The target was a DUF4168 domain-containing protein from Rhodobacterales. Its site was a largely helical, strongly acidic surface, with a small nonpolar patch, an adjoining loop and the end of the chain. The binder was an antibody Fv.

Target sequence: MPNAKMFTTALTALTIAVAPVATLPAMAQQSTAQAEISDTELDAFVVAFEDVIAIEQEYGTRLQDVTDEAEKQALINEAQAEITQAVEEAPDIEVDRYVEILEIAQADPDLQAKLTSRLQN

Starting binder: VH: EVQLQQSGAELVKPGASVKLSCKASGYTFTDHEMHWVKQRPGRGLEWIGRINPEKDYIKYNLKFKSKATLTVDKPSSTAYMQLSSLTSEDSAVYYCARDLGKKEYSFAYWGQGTTLTVSS VL: QAVVTQESALTTSPGETVTLTCRSSTGAVRTRHFANWVQEKPRHLFTGLIGGKNKRIPGVPARFSGSLIGNKAALTITGAQTEDEAIYFCALYEGGIWVFGGGTKLTVL

Folding the sequences together gives this model.
Amino acid sequence: MPNAKMFTTALTALTIAVAPVATLPAMAQQSTAQAEISDTELDAFVVAFEDVIAIEQEYGTRLQDVTDEAEKQALINEAQAEITQAVEEAPDIEVDRYVEILEIAQADPDLQAKLTSRLQN
Amino acid sequence: EVQLQQSGAELVKPGASVKLSCKASGYTFTDHEMHWVKQRPGRGLEWIGRINPEKDYIKYNLKFKSKATLTVDKPSSTAYMQLSSLTSEDSAVYYCARDLGKKEYSFAYWGQGTTLTVSS
Amino acid sequence: QAVVTQESALTTSPGETVTLTCRSSTGAVRTRHFANWVQEKPRHLFTGLIGGKNKRIPGVPARFSGSLIGNKAALTITGAQTEDEAIYFCALYEGGIWVFGGGTKLTVL
């Protein structure tokens, strides 16, 4: 069962991929409070999100066996580039909207349930 | 008329590499992604990967990530697939297939296939 | 990785309507799986029929249509023709990759 950690983890990975975002204004992350998200947008988001999760799982497995810090950073950079490209190439959703929906989902259990249902069905 | 003309049959030794080609015509090459597909008798079809020729963005099926290398040559409108460290399991017919448009997610137009035989 | 399952063989007659199905081992087939249908004729002649979101490929006869029915992708041939005798593959986009079904041999008698 997906939970808030799943969406939080995905946001952290994308934030790194859109570096430098360490200084993102708190206002910018909260400015997405207008939250009508259509079924069409949810379907598009799910396609992109599944691609991102697959990339994170691949690189997460590869990172477990790496102790060299330069190699570790190279894998992280590679993962970030792949995630960015996956979201850019996803149909029917722009990168900014993907990030916005991801941020809303972190704090919205009803949206999490809708997204979880699409991912499993 | 969209056409994908693939290179001719190959007979190669185990351990070698081969580079298969797929020359495209009848459309703007950089507007469409190119897929590569493997067919073995009794084994159906396996997706190898796709390449976005505008940016050289490549996505592989993980099963093929260490076996196949996808590239393009934009001036000649040609896609390539190199297969390395060949074994008998690589003997197959290989196809290129073009989508309808980026983000359309389709296998619309297919090349005639290239037969690769890896003989021990 | 998902397993994509199709009928191994179907038989129909000219003029009849036949429906081929495509099922995923992971669950219901949805629009987000971008089901594709591809026809293989003898001597490795492959032709795309239906692309993602059930879009008919340009030049494909109108008797071919794609749909989602009962948690499966479906290819319907309305008024089958003798030249429709072929092997039909579906492909589904799952887990960031494309997975092909095993193909359905359609016989038209």

Every structure and outcome described here was computed rather than measured. Binder residues carry H: for the heavy chain or L: for the light chain, target residues have no prefix, and numbering runs sequentially along each chain.

In the starting model, the heavy chain faced the acids E58, E82 and E89 and the loop around P91. The light chain reached V47, E50, D51, D92 and the terminal N121. Each step made one edit to the baseline, the best design up to that point.

The first step was L:E94S, in CDR-L3, and the resulting sequence was predicted to bind the target more tightly. Neither the glutamate nor the serine held a steady contact, so no new bond explained the gain. Removing a negative charge near an acidic surface may have eased longer-range repulsion. The edit entered the baseline.

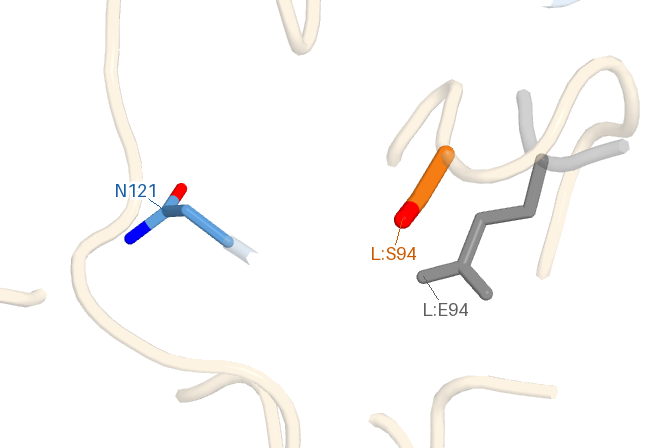
L:E94S near target N121, with the old side chain in gray, the new one in orange and the target in blue. Each close-up shows one of several predicted models, with close polar atoms joined by dashes; the text follows the consensus of the predictions, so the two can differ.

Checked in silico, L:H33N in CDR-L1 looked like a wash. The histidine had only grazed N121, and the asparagine made no lasting contact. New interactions elsewhere, including H:Y57 with E88 and H:K59 with E82, brought no net benefit. The histidine stayed.

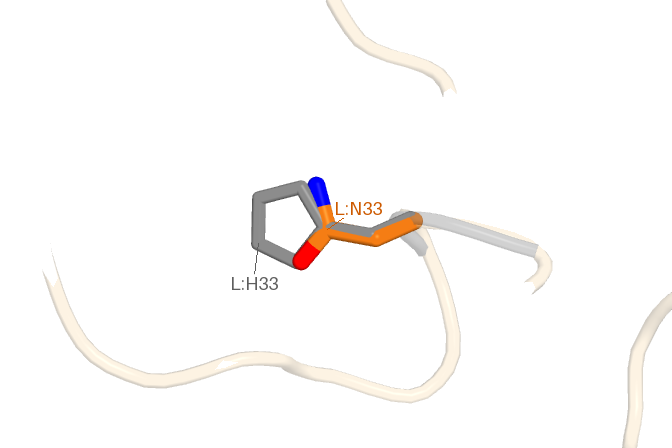
L:H33N, with the old binder laid onto the new pose and no target residue close enough to draw.

Swapped into the baseline, H:Y57I severely impaired predicted binding. This CDR-H2 tyrosine had rested against Q85 and E89, and with isoleucine the complex could not be modelled reliably. A flat ring can cover the carbon portions of polar side chains in a way that a short, branched group probably could not.

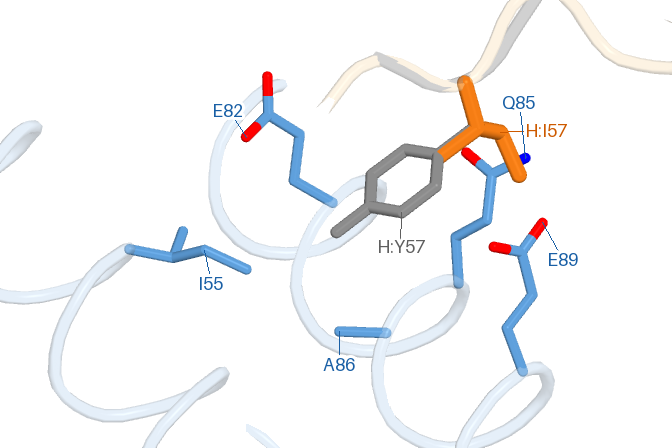
H:Y57I laid onto the earlier pose, near I55, E82, Q85, A86 and E89.

With H:Y105V, in CDR-H3, computed binding suffered badly. The tyrosine had lain against P91, a common pairing of aromatic and proline rings. The valine variant found no dependable position on the target, perhaps because it lacked the ring's reach and breadth.

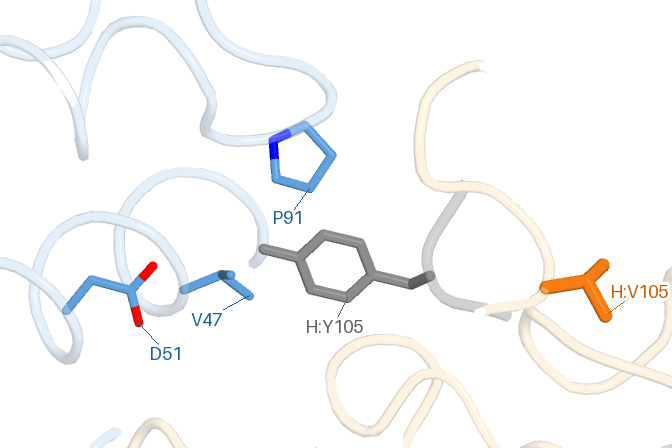
H:Y105V laid onto the earlier pose, near V47, D51 and P91.

Binding after H:Y57L was, by prediction, greatly reduced. Leucine branches farther from the backbone than isoleucine, yet it too left the placement uncertain. Together, the two variants suggested that the surface at Q85 and E89 needed tyrosine's ring or hydroxyl, beyond mere hydrophobicity.

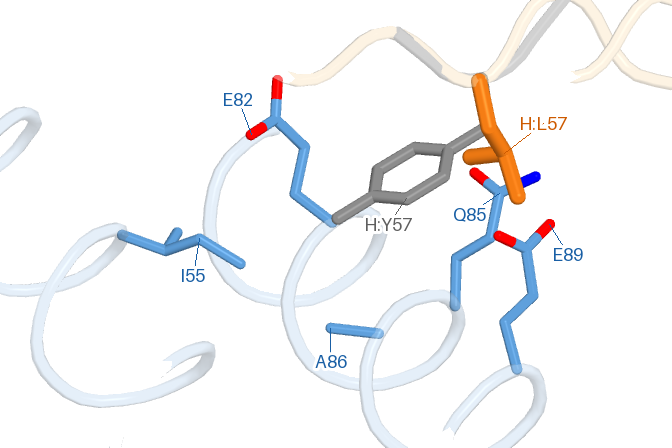
H:Y57L laid onto the earlier pose, near I55, E82, Q85, A86 and E89.

The sequence containing L:Y93W was predicted to bind far more loosely. The CDR-L3 tyrosine had formed a hydrogen bond with D51, whereas tryptophan gave no trustworthy complex. Its wider ring system may have fitted poorly or held its donor group out of the aspartate's reach.

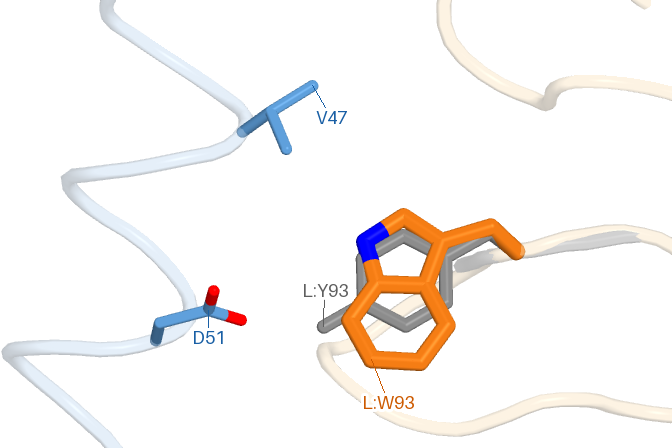
L:Y93W laid onto the earlier pose, near V47 and D51.

In silico, H:K103I looked like a major downgrade. This CDR-H3 lysine had stretched along E89, A90 and P91 and hydrogen-bonded to the backbone of E88. Isoleucine, with neither the length nor the charged tip for that role, yielded no settled arrangement.

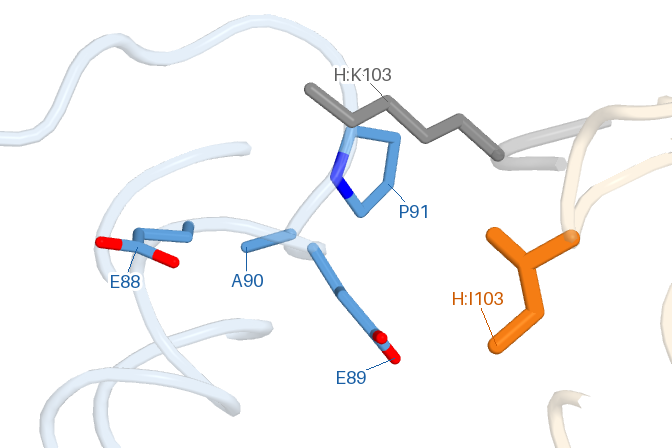
H:K103I laid onto the earlier pose, near E88, E89, A90 and P91.

Introduced into the baseline, H:Y105A sharply weakened modelled binding. Alanine left only a methyl group where the ring had met P91, and the binder could not be placed with confidence. As with valine, a small side chain appeared inadequate here.

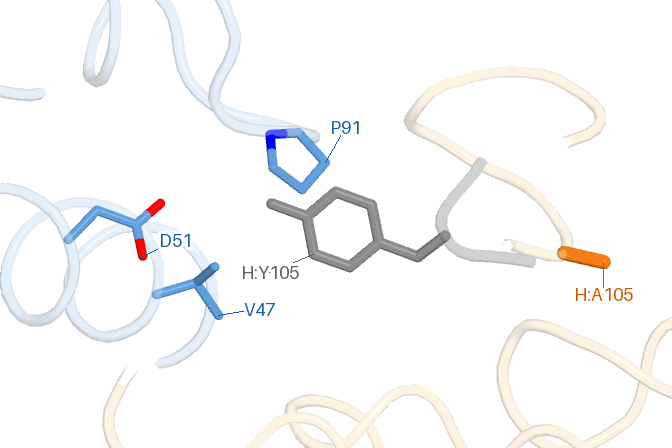
H:Y105A laid onto the earlier pose, near V47, D51 and P91.

With L:Y93R, predicted binding improved. The tyrosine's hydrogen bond to D51 became a salt bridge. Unlike tryptophan, arginine offered a flexible chain and a complementary charge, which plausibly explained the difference.

The heavy chain's contacts also shifted. H:Y57 gained a hydrogen bond to E88 and H:K59 a salt bridge to E82, while H:E104 approached the like-charged D92. H:K103 lost its hold on E88 and A90, and H:Y105 its contact with P91, hinting that this tyrosine's value went beyond that one contact. The edit was carried forward.

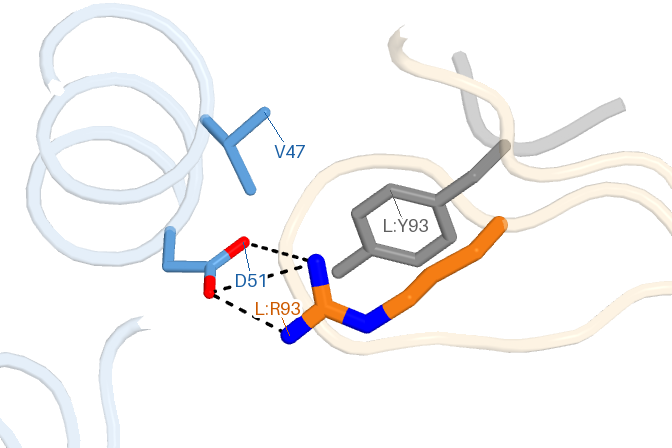
L:Y93R beside V47 and D51.

After H:K55Y, in CDR-H2, the computed result was much weaker binding. The lysine had only brushed E88, yet tyrosine left no credible model of the complex. So faint a contact did not explain the loss, although a positive charge may have helped near this acid even without a close bond.

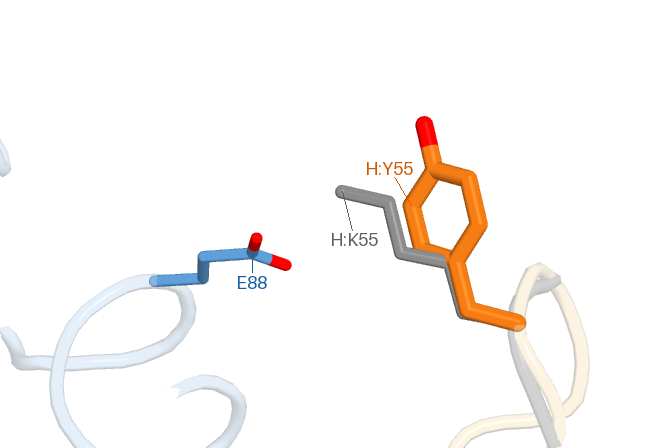
H:K55Y laid onto the earlier pose, near E88.

The sequence containing L:G96S was expected to bind more loosely. Serine preserved this CDR-L3 glycine's backbone hydrogen bond to D51 and added another from its side chain, but the framework residue H:L62 lost contact with E58. Accommodating the serine may have shifted the binder at a cost greater than the new bond repaid.

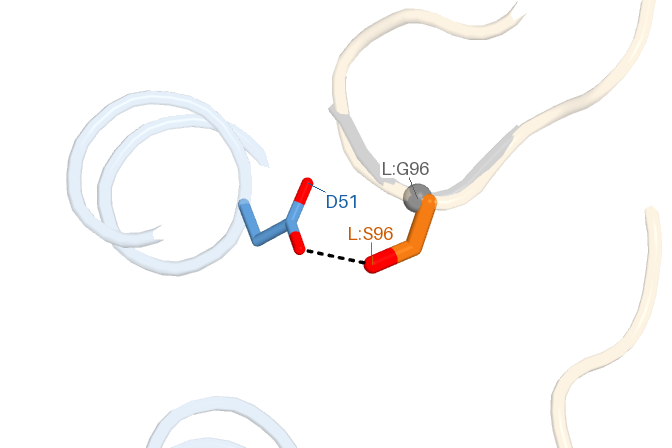
L:G96S beside D51.

Checked computationally, the neighboring edit L:G95Y looked like a steep downgrade. Glycine had just skimmed E50, D51 and A54. Tyrosine pressed against E50 and A54, but the salt bridge from H:K59 to E82 disappeared. The ring may have acted as a wedge where the loop ran close to the helix.

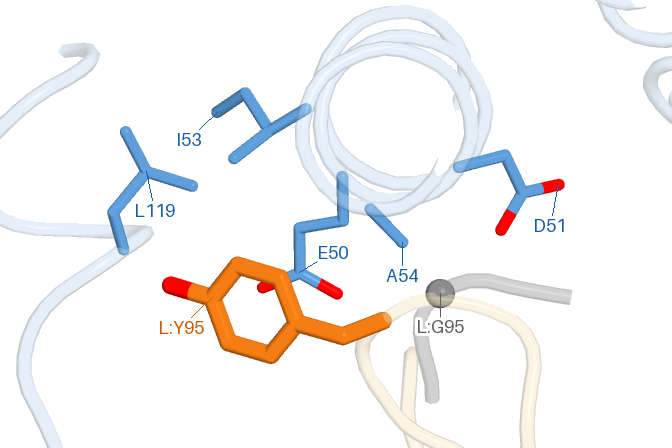
L:G95Y among E50, D51, I53, A54 and L119.

Placed in the baseline, L:R32G greatly impaired predicted binding. This CDR-L1 arginine had joined a salt bridge to E50 with hydrogen bonds to the backbone of R118 and L119, while glycine merely brushed V47. L:R30 took up E50 but released the N121 backbone, and H:N52 lost its bond to E89. New backbone bonds at H:K103 and L:G95 evidently did not compensate.

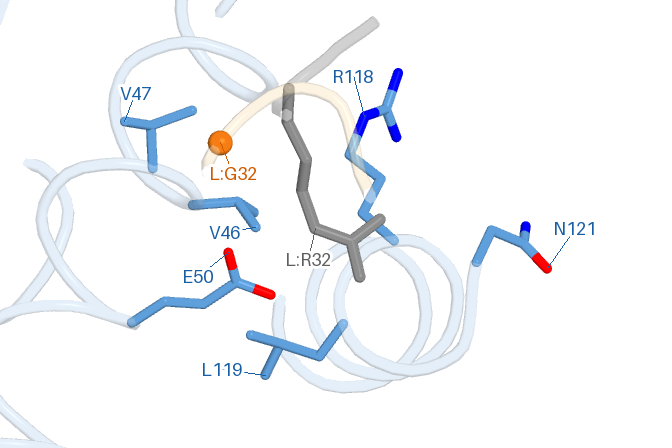
L:R32G near V46, V47, E50, R118, L119 and N121.

With H:K103R, modelled binding suffered heavily. In the current baseline, the lysine lay along E89 and formed a salt bridge with it. Arginine kept both interactions and also reached D51 and the E89 backbone, but L:F34 parted from P91. Since isoleucine had also fared poorly, this position seemed to require lysine's slender shape as well as its charge.

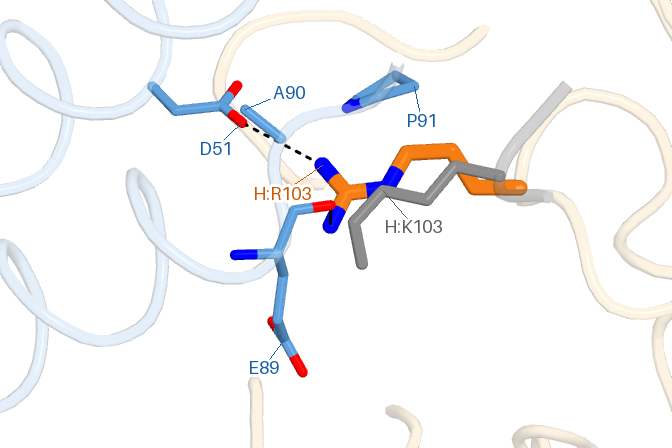
H:K103R among D51, E89, A90 and P91.

Predicted binding after L:G95H was far lower. Replacing the glycine beside E50, D51 and A54 with histidine left the binding geometry unresolved. Like the tyrosine result, this suggested too little room for a ring, or a loop that depended on glycine's backbone freedom.

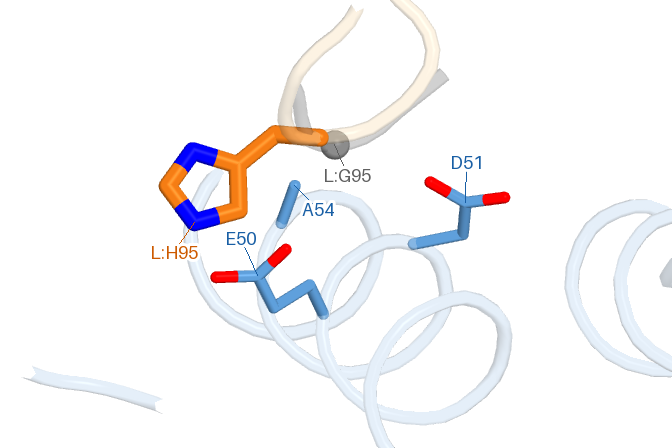
L:G95H laid onto the earlier pose, near E50, D51 and A54.

The sequence containing H:E33S was predicted to bind more tightly. The CDR-H1 glutamate had sat close to E89, placing negative charges together, whereas serine made only glancing contact. H:K103 now lay against A90, bonded to its backbone and formed a salt bridge with target E94, and H:E104 no longer crowded D92. Relief of repulsion was the likeliest explanation, and the edit joined the baseline.

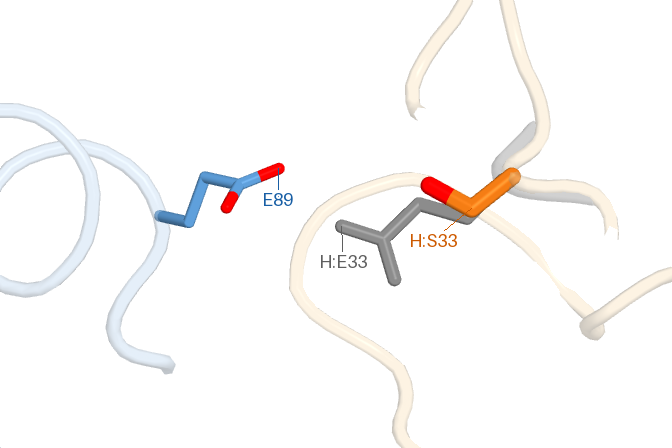
H:E33S beside E89.

In silico, L:R32S looked like a downgrade. In this baseline, the arginine paired with E50, rested on L119 and bonded to the backbone of R118, L119 and N121. Serine only grazed V47. H:K103 gained a bond to the E88 backbone but lost E94, and a hydrogen bond from L:S94 to E50 also vanished. Like glycine, serine was presumably too short to link the helix with the chain's end, so arginine was retained.

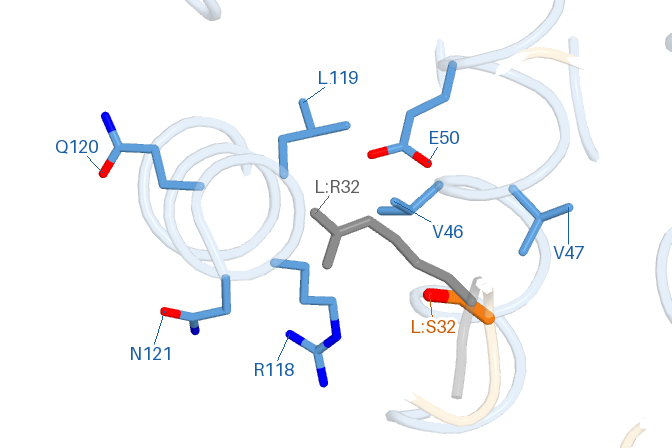
L:R32S near V46, V47, E50, R118, L119, Q120 and N121.

The best design overall carried L:E94S + L:Y93R + H:E33S. It was predicted to bind far better than the starting antibody, with a confidently modelled interface.

Final binder: VH: EVQLQQSGAELVKPGASVKLSCKASGYTFTDHSMHWVKQRPGRGLEWIGRINPEKDYIKYNLKFKSKATLTVDKPSSTAYMQLSSLTSEDSAVYYCARDLGKKEYSFAYWGQGTTLTVSS VL: QAVVTQESALTTSPGETVTLTCRSSTGAVRTRHFANWVQEKPRHLFTGLIGGKNKRIPGVPARFSGSLIGNKAALTITGAQTEDEAIYFCALRSGGIWVFGGGTKLTVL

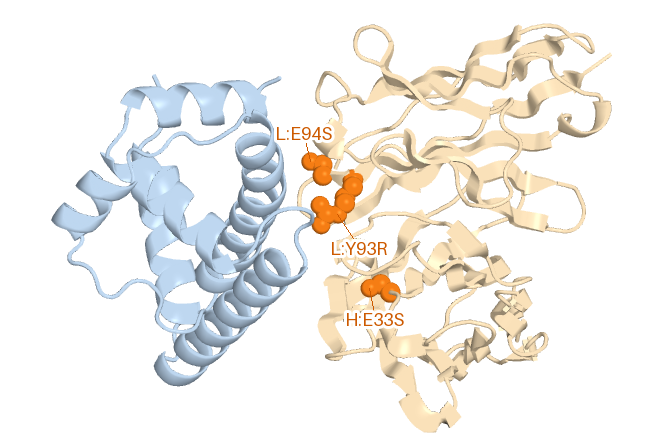
The final complex, with the target in pale blue, the binder in pale orange and the side chains changed from the start as orange spheres.

For this target, the predictions favored well-placed positive charges: arginine at L:93 for D51, arginine at L:32 for E50 and the C-terminal backbone, and lysine at H:103 along the P91 loop. Lysine at H:55, paired with E88 in the final model, was also worth keeping. H:R50, H:K59, H:K65 and L:K53 supplied further salt bridges, though these positions were never varied. Tyrosine was preferred at H:57, against Q85, E88 and E89, and at H:105, which rejoined L:F34 against P91 in the final model.

Small residues suited the remaining sensitive positions: serine in place of glutamate at H:33 and L:94, and glycine at L:95 and L:96. The models argued against acids facing this acidic surface, aliphatic substitutes for those two tyrosines, a shortened side chain at L:32, tryptophan at L:93 and added bulk at the CDR-L3 glycines. They also cautioned against judging an edit by its own new contacts, since several edits that added them were predicted to bind worse while losing contacts elsewhere.